# Mutating a minibinder against Azoarcus nucleotide-binding protein azo2183

Target sequence: MPSFDITSEVDEPSLRNSVDVANSKIAGRHDFKGTSANVELKEKLMTLYGDSDFQLDQMKAILLPEMTKKKVDVRCLEYGDVQKVSGNKVKQEVKVRVGVDQDLAKKIVKLLKDSKLKVQAAIQGDAVRVSGAKRDVLQEAIALVKKQITDFPLQFGNFRD

Starting binder sequence: QSSFFFREDGSFSRDELRTQIIAMMVILLRMIRRGSYNNEEERELIREEIEVIIELLQELAEQ

The predicted pose of the binder on its target:
């Protein structure tokens, strides 16, 4: 039976490289000299430190293009609120979302069930497997998910006949 | 086994390219709105953003 998987993968070395290059650029720029500007990445949590929310925006203008150059989809980032810290400085926590979490997986399964497309969708860990008798219908399922889920990076792969 | 719909070599699909281009344009717009072009380093960052957008648009045109 034809099938495919819906996944959300982040290449961790590429993400690390993007952060390292961004920090190197930040450290080398005159307009950041003497500031708290720095991107910290621990596992799946980035913390952006800066002197102002304006500076955090400048840092994102360095970081996000580096991620894009390394083919890391910037939609994986979930931005927290900007928080004040000591010395009138700021920080912003940015979660790196990896995998299709349970809530999103349930949303995708329900979306496909409600669509009346002749497909079956099953949650498999941090992915969703979609199967059906015809490739045309699987393509319609992909198109529907892409249309409805626009704020999170999804990959469609592991195609089987 | 089958790579019928598989994206090749870690490249962005057409839909992914569209979203990355929009994201980079939003960054550029925010830089301009906040006046982030008052020194050479800021202007260089704008140039780098433009180059990334151009590369993404060229990649999209090839697909």
């Amino acid at each position: 039976m034809p099938s495919f998987d819906i996944t959300s993968e982040v290449d961790e070395p590429s993400l690390r490289n993007s952060v390292d290059v961004a920090n190197s650029k930040i450290a080398g720029r005159h307009d950041f000299k003497g500031t708290s500007a720095n991107v910290e990445l621990k596992e799946k949590l980035m913390t952006l430190y800066g002197d102002s929310d304006f500076q955090l925006d400048q840092m994102k203008a360095i970081l996000l293009p580096e991620m894009t150059k390394k083919k890391v989809d910037v939609r994986c980032l979930e931005y927290g609120d900007v928080q004040k810290v000591s010395g009138n400085k700021v920080k912003q926590e940015v979660k790196v979302r990896v995998g299709v979490d349970q809530d999103l997986a349930k949303k995708i399964v329900k979306l496909l069930k409600d669509s009346k497309l002749k497909v079956q969708a099953a949650i498999q860990g941090d992915a969703v497997r979609v199967s059906g008798a015809k490739r045309d219908v699987l393509q319609e399922a992909i198109a529907l998910v892409k249309k409805q889920i626009t704020d999170f990076p999804l990959q469609f792969g592991n195609f089987r006949d | 086994q089958s790579s019928f719909f598989f994206r090749e070599d870690g490249s962005f699909s057409r839909d992914e390219l569209r979203t990355q281009i929009i994201a980079m344009m939003v960054i550029l717009l925010r830089m301009i709105r906040r006046g982030s072009y008052n020194n050479e380093e800021e202007r260089e960052l704008i140039r780098e953003e433009i180059e990334v957008i151009i590369e993404l648009l060229q990649e999209l045109a090839e697909q």

All structures and outcomes here come from computer prediction, and none from a laboratory measurement.

## Round 1: F5S/E42H

Problem: What happens when the binder's loop residue Phe5 becomes serine and Glu42, in helix 2, becomes histidine?

Solution: Computed binding goes up, and this design becomes the incumbent. Ser5 gives up contacts with target Gln139 and Phe159. His42 keeps a hydrogen bond to target Gln58, meets Phe54 and removes a negative charge near Asp31. Less repulsion may help, but neither mutation is tested alone.

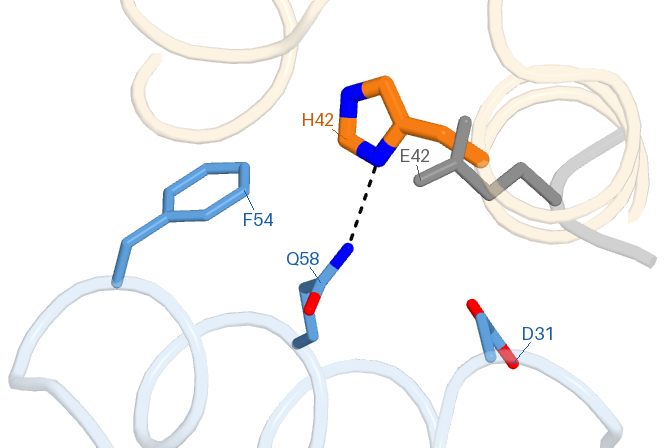
E42H near target Asp31, Phe54 and Gln58, with the old side chain gray, the new one orange and target residues blue. Throughout, dashed lines are the polar contacts of just the one model drawn; a bond that most other predictions lack is treated as absent in the text.

## Round 2: A23I

Problem: How does isoleucine compare with the binder's Ala23, in helix 1?

Solution: Predicted binding is weaker, so the incumbent stays. Ile23 rests against target Val74, which alanine only grazes, but binder Phe12 loses target Val72 and binder Gln20 loses its packing against target Thr68. The extra bulk may unsettle these neighbors.

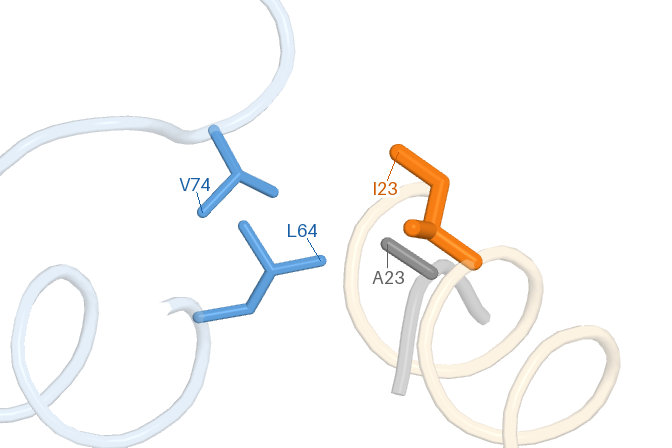
A23I with target Leu64 and Val74.

## Round 3: M31I

Problem: What does replacing the binder's Met31 with isoleucine do in helix 1?

Solution: Computed binding goes up, and M31I joins the incumbent. Methionine lies against target Ala61 alone, whereas isoleucine also reaches Phe54, Asp57 and Gln58. The branched, less flexible side chain probably fits this helical surface more snugly.

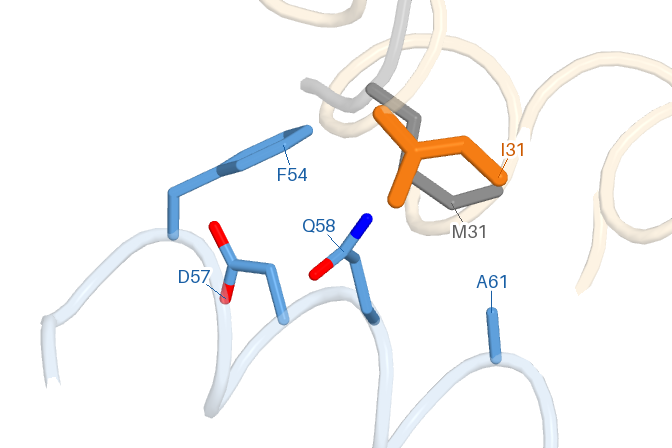
M31I with target Phe54, Asp57, Gln58 and Ala61.

## Round 4: H42E/L45Q

Problem: In binder helix 2, His42 reverts to glutamate and Leu45 becomes glutamine. What follows?

Solution: Computed binding goes down, and the pair is dropped. Leu45 nestles against target Gln58, Ala61 and Ile62, while polar glutamine only skims the area. Glu42 replaces a lightly touching histidine and restores a negative charge near target Asp31. Either change could be responsible.

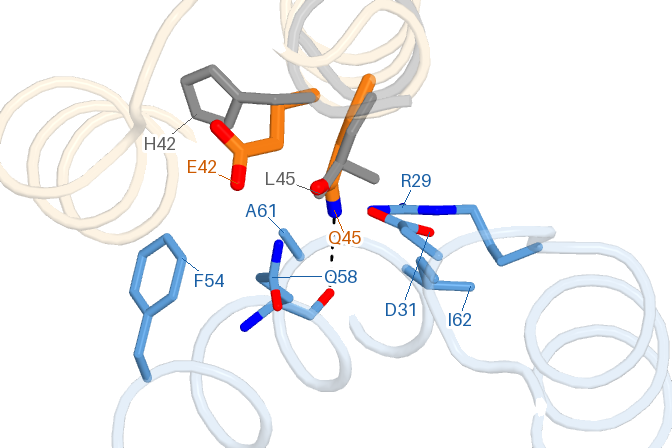
L45Q and H42E with target Arg29, Asp31, Phe54, Gln58, Ala61 and Ile62.

## Round 5: R34H

Problem: How does histidine fare in place of the binder's Arg34, in helix 1?

Solution: Predicted binding is about the same, and the incumbent stands. Histidine keeps arginine's contact with target Phe54 but loses the salt bridge to Asp53, suggesting that this bridge adds little.

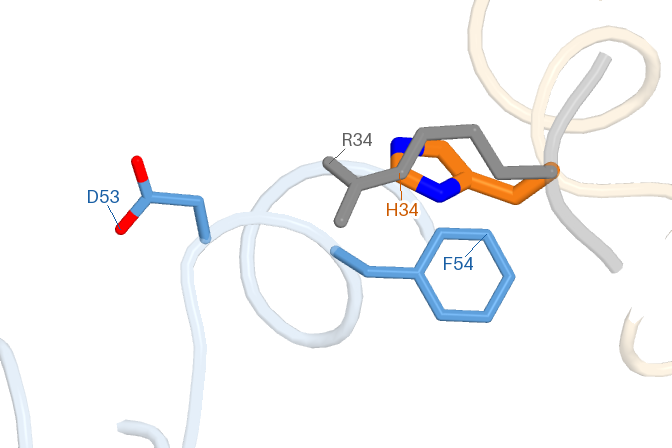
R34H with target Asp53 and Phe54.

## Round 6: F6R

Problem: What is the effect of arginine at the binder's loop residue Phe6?

Solution: Computed binding holds level, so Phe6 stays. Phenylalanine has no consistent partner on the target. Arginine touches target Lys71 and hydrogen-bonds to its backbone, without apparent benefit.

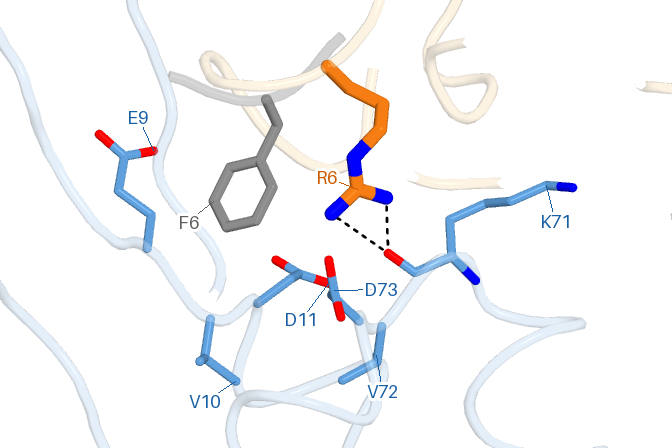
F6R with target Glu9, Val10, Asp11, Lys71, Val72 and Asp73.

## Round 7: F12L/I31V

Problem: The binder's loop residue Phe12 shrinks to leucine, and Ile31 in helix 1 to valine. What results?

Solution: Predicted binding is essentially unchanged, and neither mutation is kept. Phe12 sits against target Thr68, Lys71, Val72 and Asp73, whereas leucine makes only glancing contacts. Val31 retains target Asp57 and Gln58 but loses Phe54 and Ala61. The binder repositions, and new contacts, including a salt bridge from its Asp15 to target Lys147, may compensate.

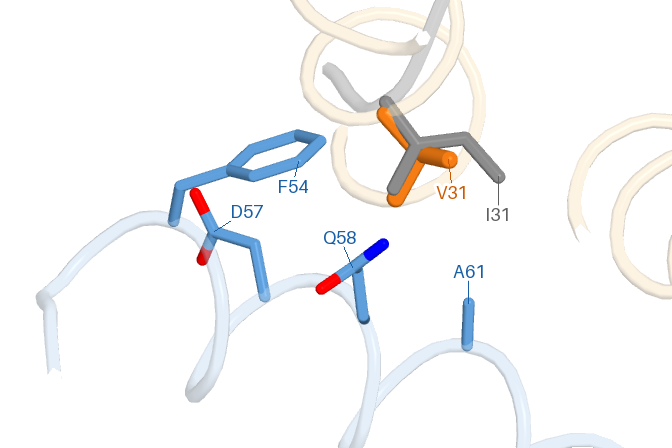
I31V with target Phe54, Asp57, Gln58 and Ala61.

## Round 8: I27R/L45F

Problem: What if the binder's Ile27, in helix 1, becomes arginine and Leu45, in helix 2, becomes phenylalanine?

Solution: Predicted binding is far weaker, and the incumbent remains. Ile27 normally meets target Lys60 and Ala61, and Leu45 meets target Gln58, Ala61 and Ile62. The mutant cannot be placed reliably, so its contacts are unknown. Charge near target Lys60 or crowding around Ala61 could be the cause.

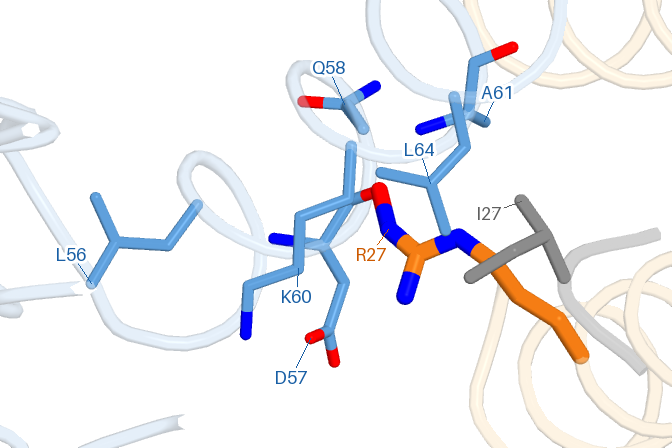
I27R with target Leu56, Asp57, Gln58, Lys60, Ala61 and Leu64.

## Round 9: E41K/E59D

Problem: Along binder helix 2, Glu41 becomes lysine and Glu59 becomes aspartate. How does the design respond?

Solution: Computed binding goes down, so both glutamates stay. Lys41 preserves contacts with target Arg29, His30 and Asp31 while removing a like-charge pairing with Asp31. The shorter Asp59 loses the salt bridge to target Lys71. That loss is a plausible cause, though it is not isolated.

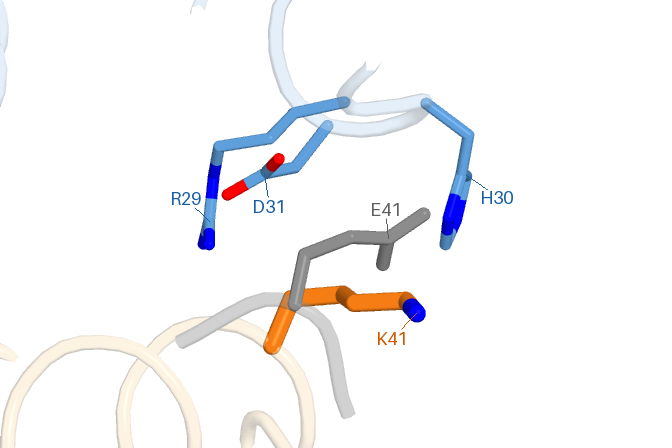
E41K with target Arg29, His30 and Asp31.

## Round 10: R30Y

Problem: What comes of exchanging the binder's Arg30, in helix 1, for tyrosine?

Solution: Predicted binding is weaker, and Arg30 is retained. Arginine lies along target Asp57 and forms a salt bridge with it, while neutral tyrosine only brushes Phe54 and Asp57. This acidic spot appears to favor a positive partner.

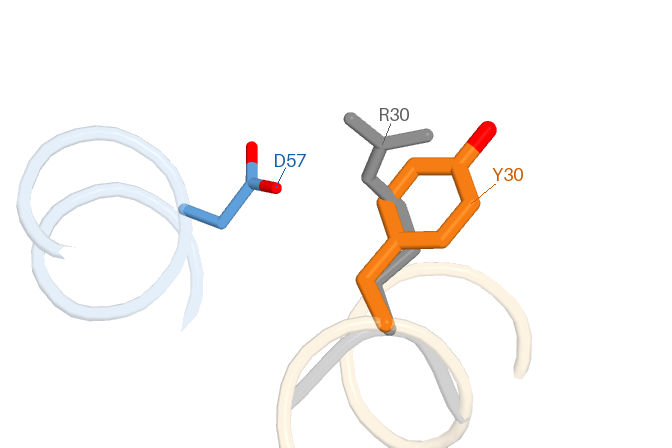
R30Y with target Asp57.

## Round 11: F6K

Problem: How does lysine do at the binder's loop residue Phe6?

Solution: Computed binding stays about level, as neither side chain holds a lasting contact with the target. The incumbent continues.

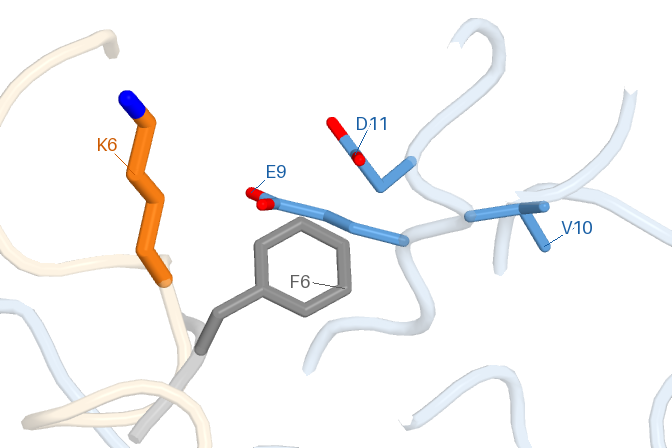
F6K with target Glu9, Val10 and Asp11.

## Round 12: E16L/E59A

Problem: The binder's Glu16, in helix 1, becomes leucine and Glu59, in helix 2, becomes alanine. What happens?

Solution: Computed binding goes down sharply, and both mutations are discarded. Leu16 replaces a like charge near target Asp73 with a packing contact, but binder Phe12 loses target Val72 and Asp73, and binder Gln20 loses its hydrogen bond to Asp73. Ala59 cannot bridge to target Lys71. Both mutations may contribute by disturbing this target loop's partners.

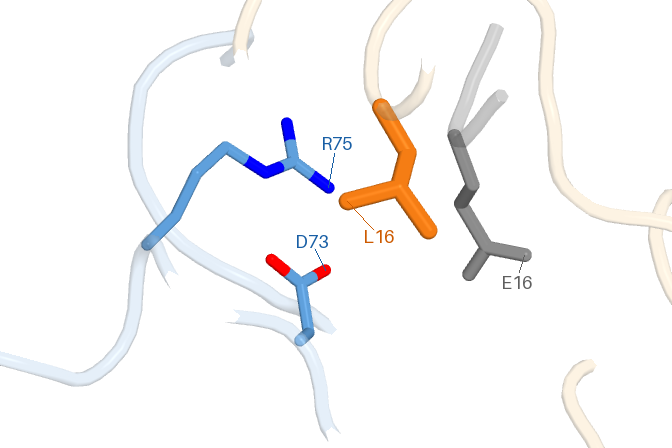
E16L with target Asp73 and Arg75.

## Round 13: Q20H

Problem: What does histidine do in place of the binder's Gln20, in helix 1?

Solution: Predicted binding is much weaker, so Gln20 stays. Both residues touch target Thr68 and Asp73 and hydrogen-bond to the backbone of Val74, but only glutamine also bonds to Asp73. Its flexible amide probably satisfies both partners more easily than a ring can.

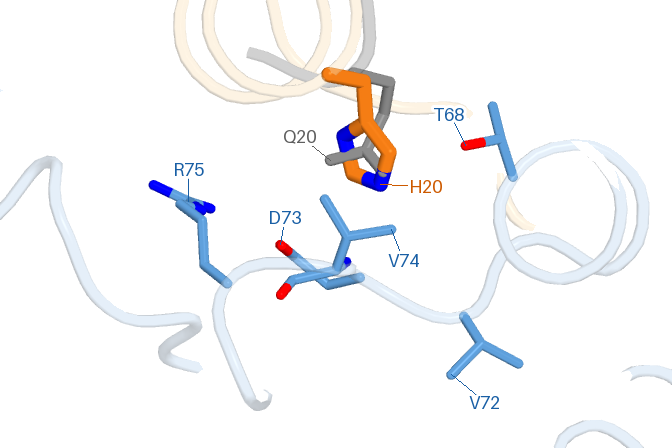
Q20H with target Thr68, Val72, Asp73, Val74 and Arg75.

## Round 14: G35Y

Problem: What if Gly35, in the loop between the binder's helices, becomes tyrosine?

Solution: Computed binding goes down, and the incumbent holds. Glycine grazes target Phe54, while tyrosine finds no stable partner. The contacts explain little, though the turn may need glycine's backbone freedom.

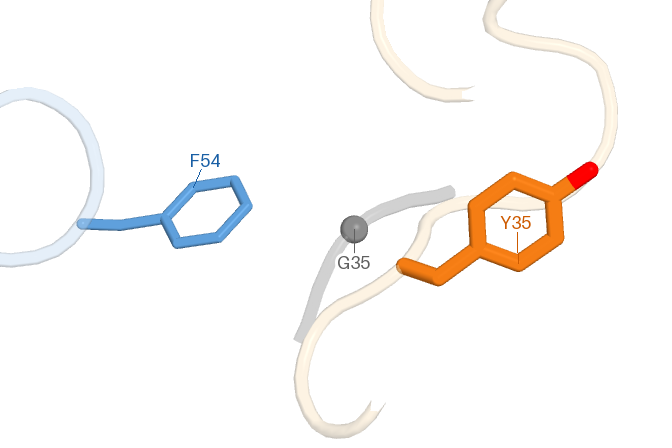
G35Y with target Phe54.

## Round 15: F6I

Problem: Does isoleucine at the binder's loop residue Phe6 make a difference?

Solution: Predicted binding is similar, and Phe6 remains. Like phenylalanine, isoleucine makes no persistent contact with the target.

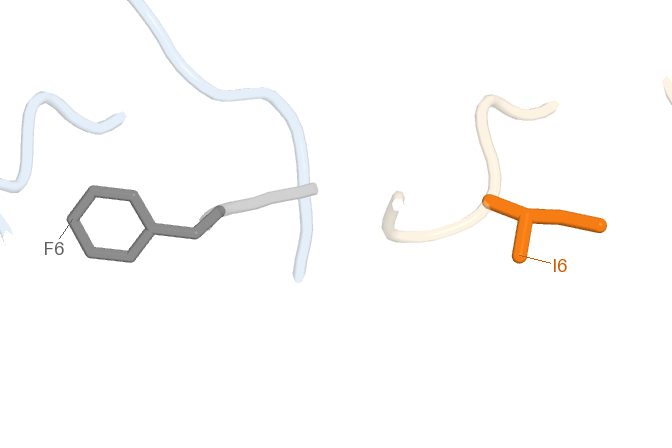
F6I with the old binder laid onto the new pose and no target residue near enough to draw.

## Round 16: T19A

Problem: What follows from trimming the binder's Thr19, in helix 1, to alanine?

Solution: Predicted binding is stronger, making this design the incumbent. Both residues lie against target Arg75, so the contacts do not explain the gain. Alanine's greater tendency to form helices is one possible reason.

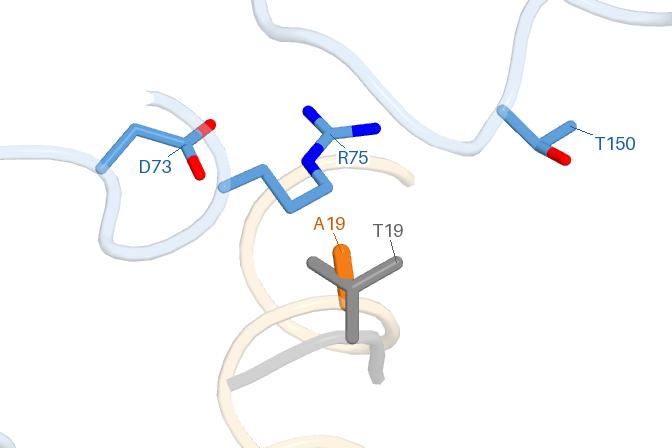
T19A with target Asp73, Arg75 and Thr150.

## Round 17: F6L/I27V

Problem: The binder's loop residue Phe6 becomes leucine, and Ile27 in helix 1 becomes valine. What is the result?

Solution: Computed binding hardly moves, and the pair is not adopted. Leu6 picks up a contact with target Phe159. Val27 keeps isoleucine's contacts with target Lys60 and Ala61, suggesting that a smaller nonpolar residue can serve here.

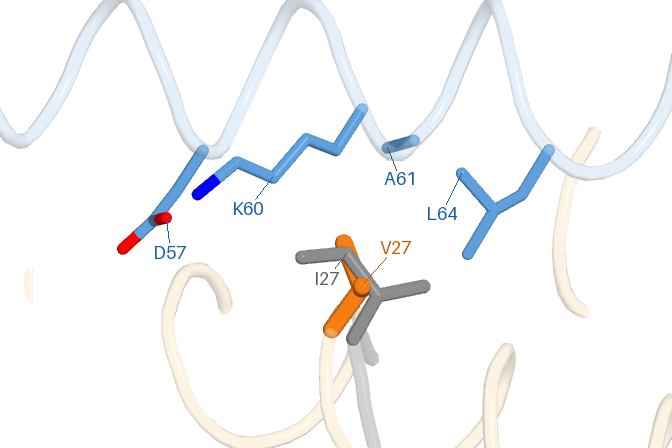
I27V with target Asp57, Lys60, Ala61 and Leu64.

## Round 18: Q20H

Problem: How does histidine at binder position 20 fare now that the incumbent carries Ala19?

Solution: Computed binding goes down, and Gln20 stays. His20 gains a hydrogen bond to target Thr68 and keeps the one to the Val74 backbone, but again lacks the bond to Asp73. The repeated loss supports a role for that bond.

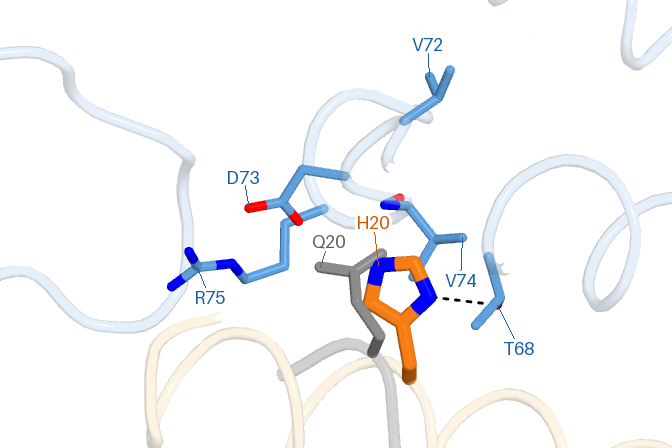
Q20H with target Thr68, Val72, Asp73, Val74 and Arg75.

## Round 19: F12R

Problem: What happens when the binder's loop residue Phe12 becomes arginine?

Solution: Predicted binding is weaker, and the incumbent is kept. Arginine trades the ring's packing for a hydrogen bond to the backbone of target Thr68 and brings positive charge near Lys71. The binder moves, and its Gln20 loses its bonds to target Asp73 and Val74. Since leucine is tolerated in round 7, albeit alongside I31V, charge may matter more than losing the ring.

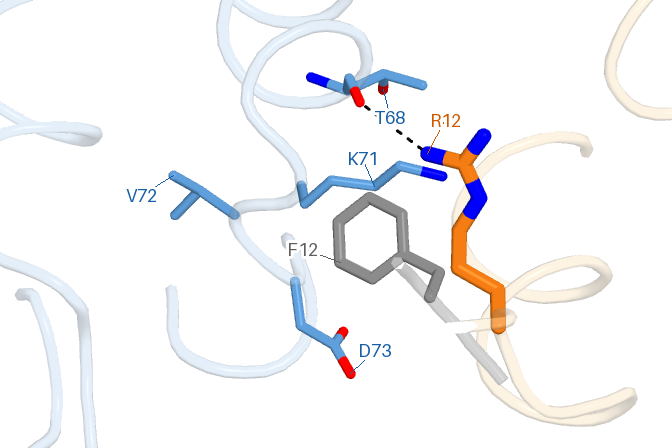
F12R with target Thr68, Lys71, Val72 and Asp73.

## The final design

The overall best comes from round 16 and carries F5S/T19A/M31I/E42H. Its predicted binding is far stronger than the starting design's, and its interface is modelled with confidence.

Final binder sequence: QSSFSFREDGSFSRDELRAQIIAMMVILLRIIRRGSYNNEEHRELIREEIEVIIELLQELAEQ

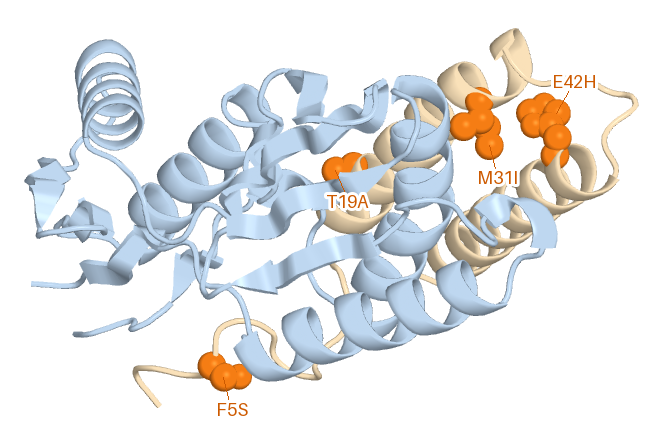
The final complex, with the target pale blue, the binder pale orange and side chains that differ from the start as orange spheres.

## What this target wants from a binder

Against the target helix bearing Phe54 to Ile62, the predictions favor aliphatic side chains at binder positions 27, 31 and 45, with isoleucine over methionine at 31. They also favor binder Arg30 opposite target Asp57.

Along target Thr68 to Arg75, they favor a nonpolar binder residue at 12, glutamine at 20 and alanine at 19 and 23. Binder Glu59 opposite target Lys71 and the neutral His42 near target Asp31 also look useful, although both are tested only in paired mutations.

Binder position 6 accepts varied side chains, and 34 accepts histidine. The predictions disfavor binder arginine at 12, histidine at 20, isoleucine at 23 and tyrosine at 30 or 35. The pairs I27R/L45F and E16L/E59A, both predicted to bind far more weakly, are also best avoided.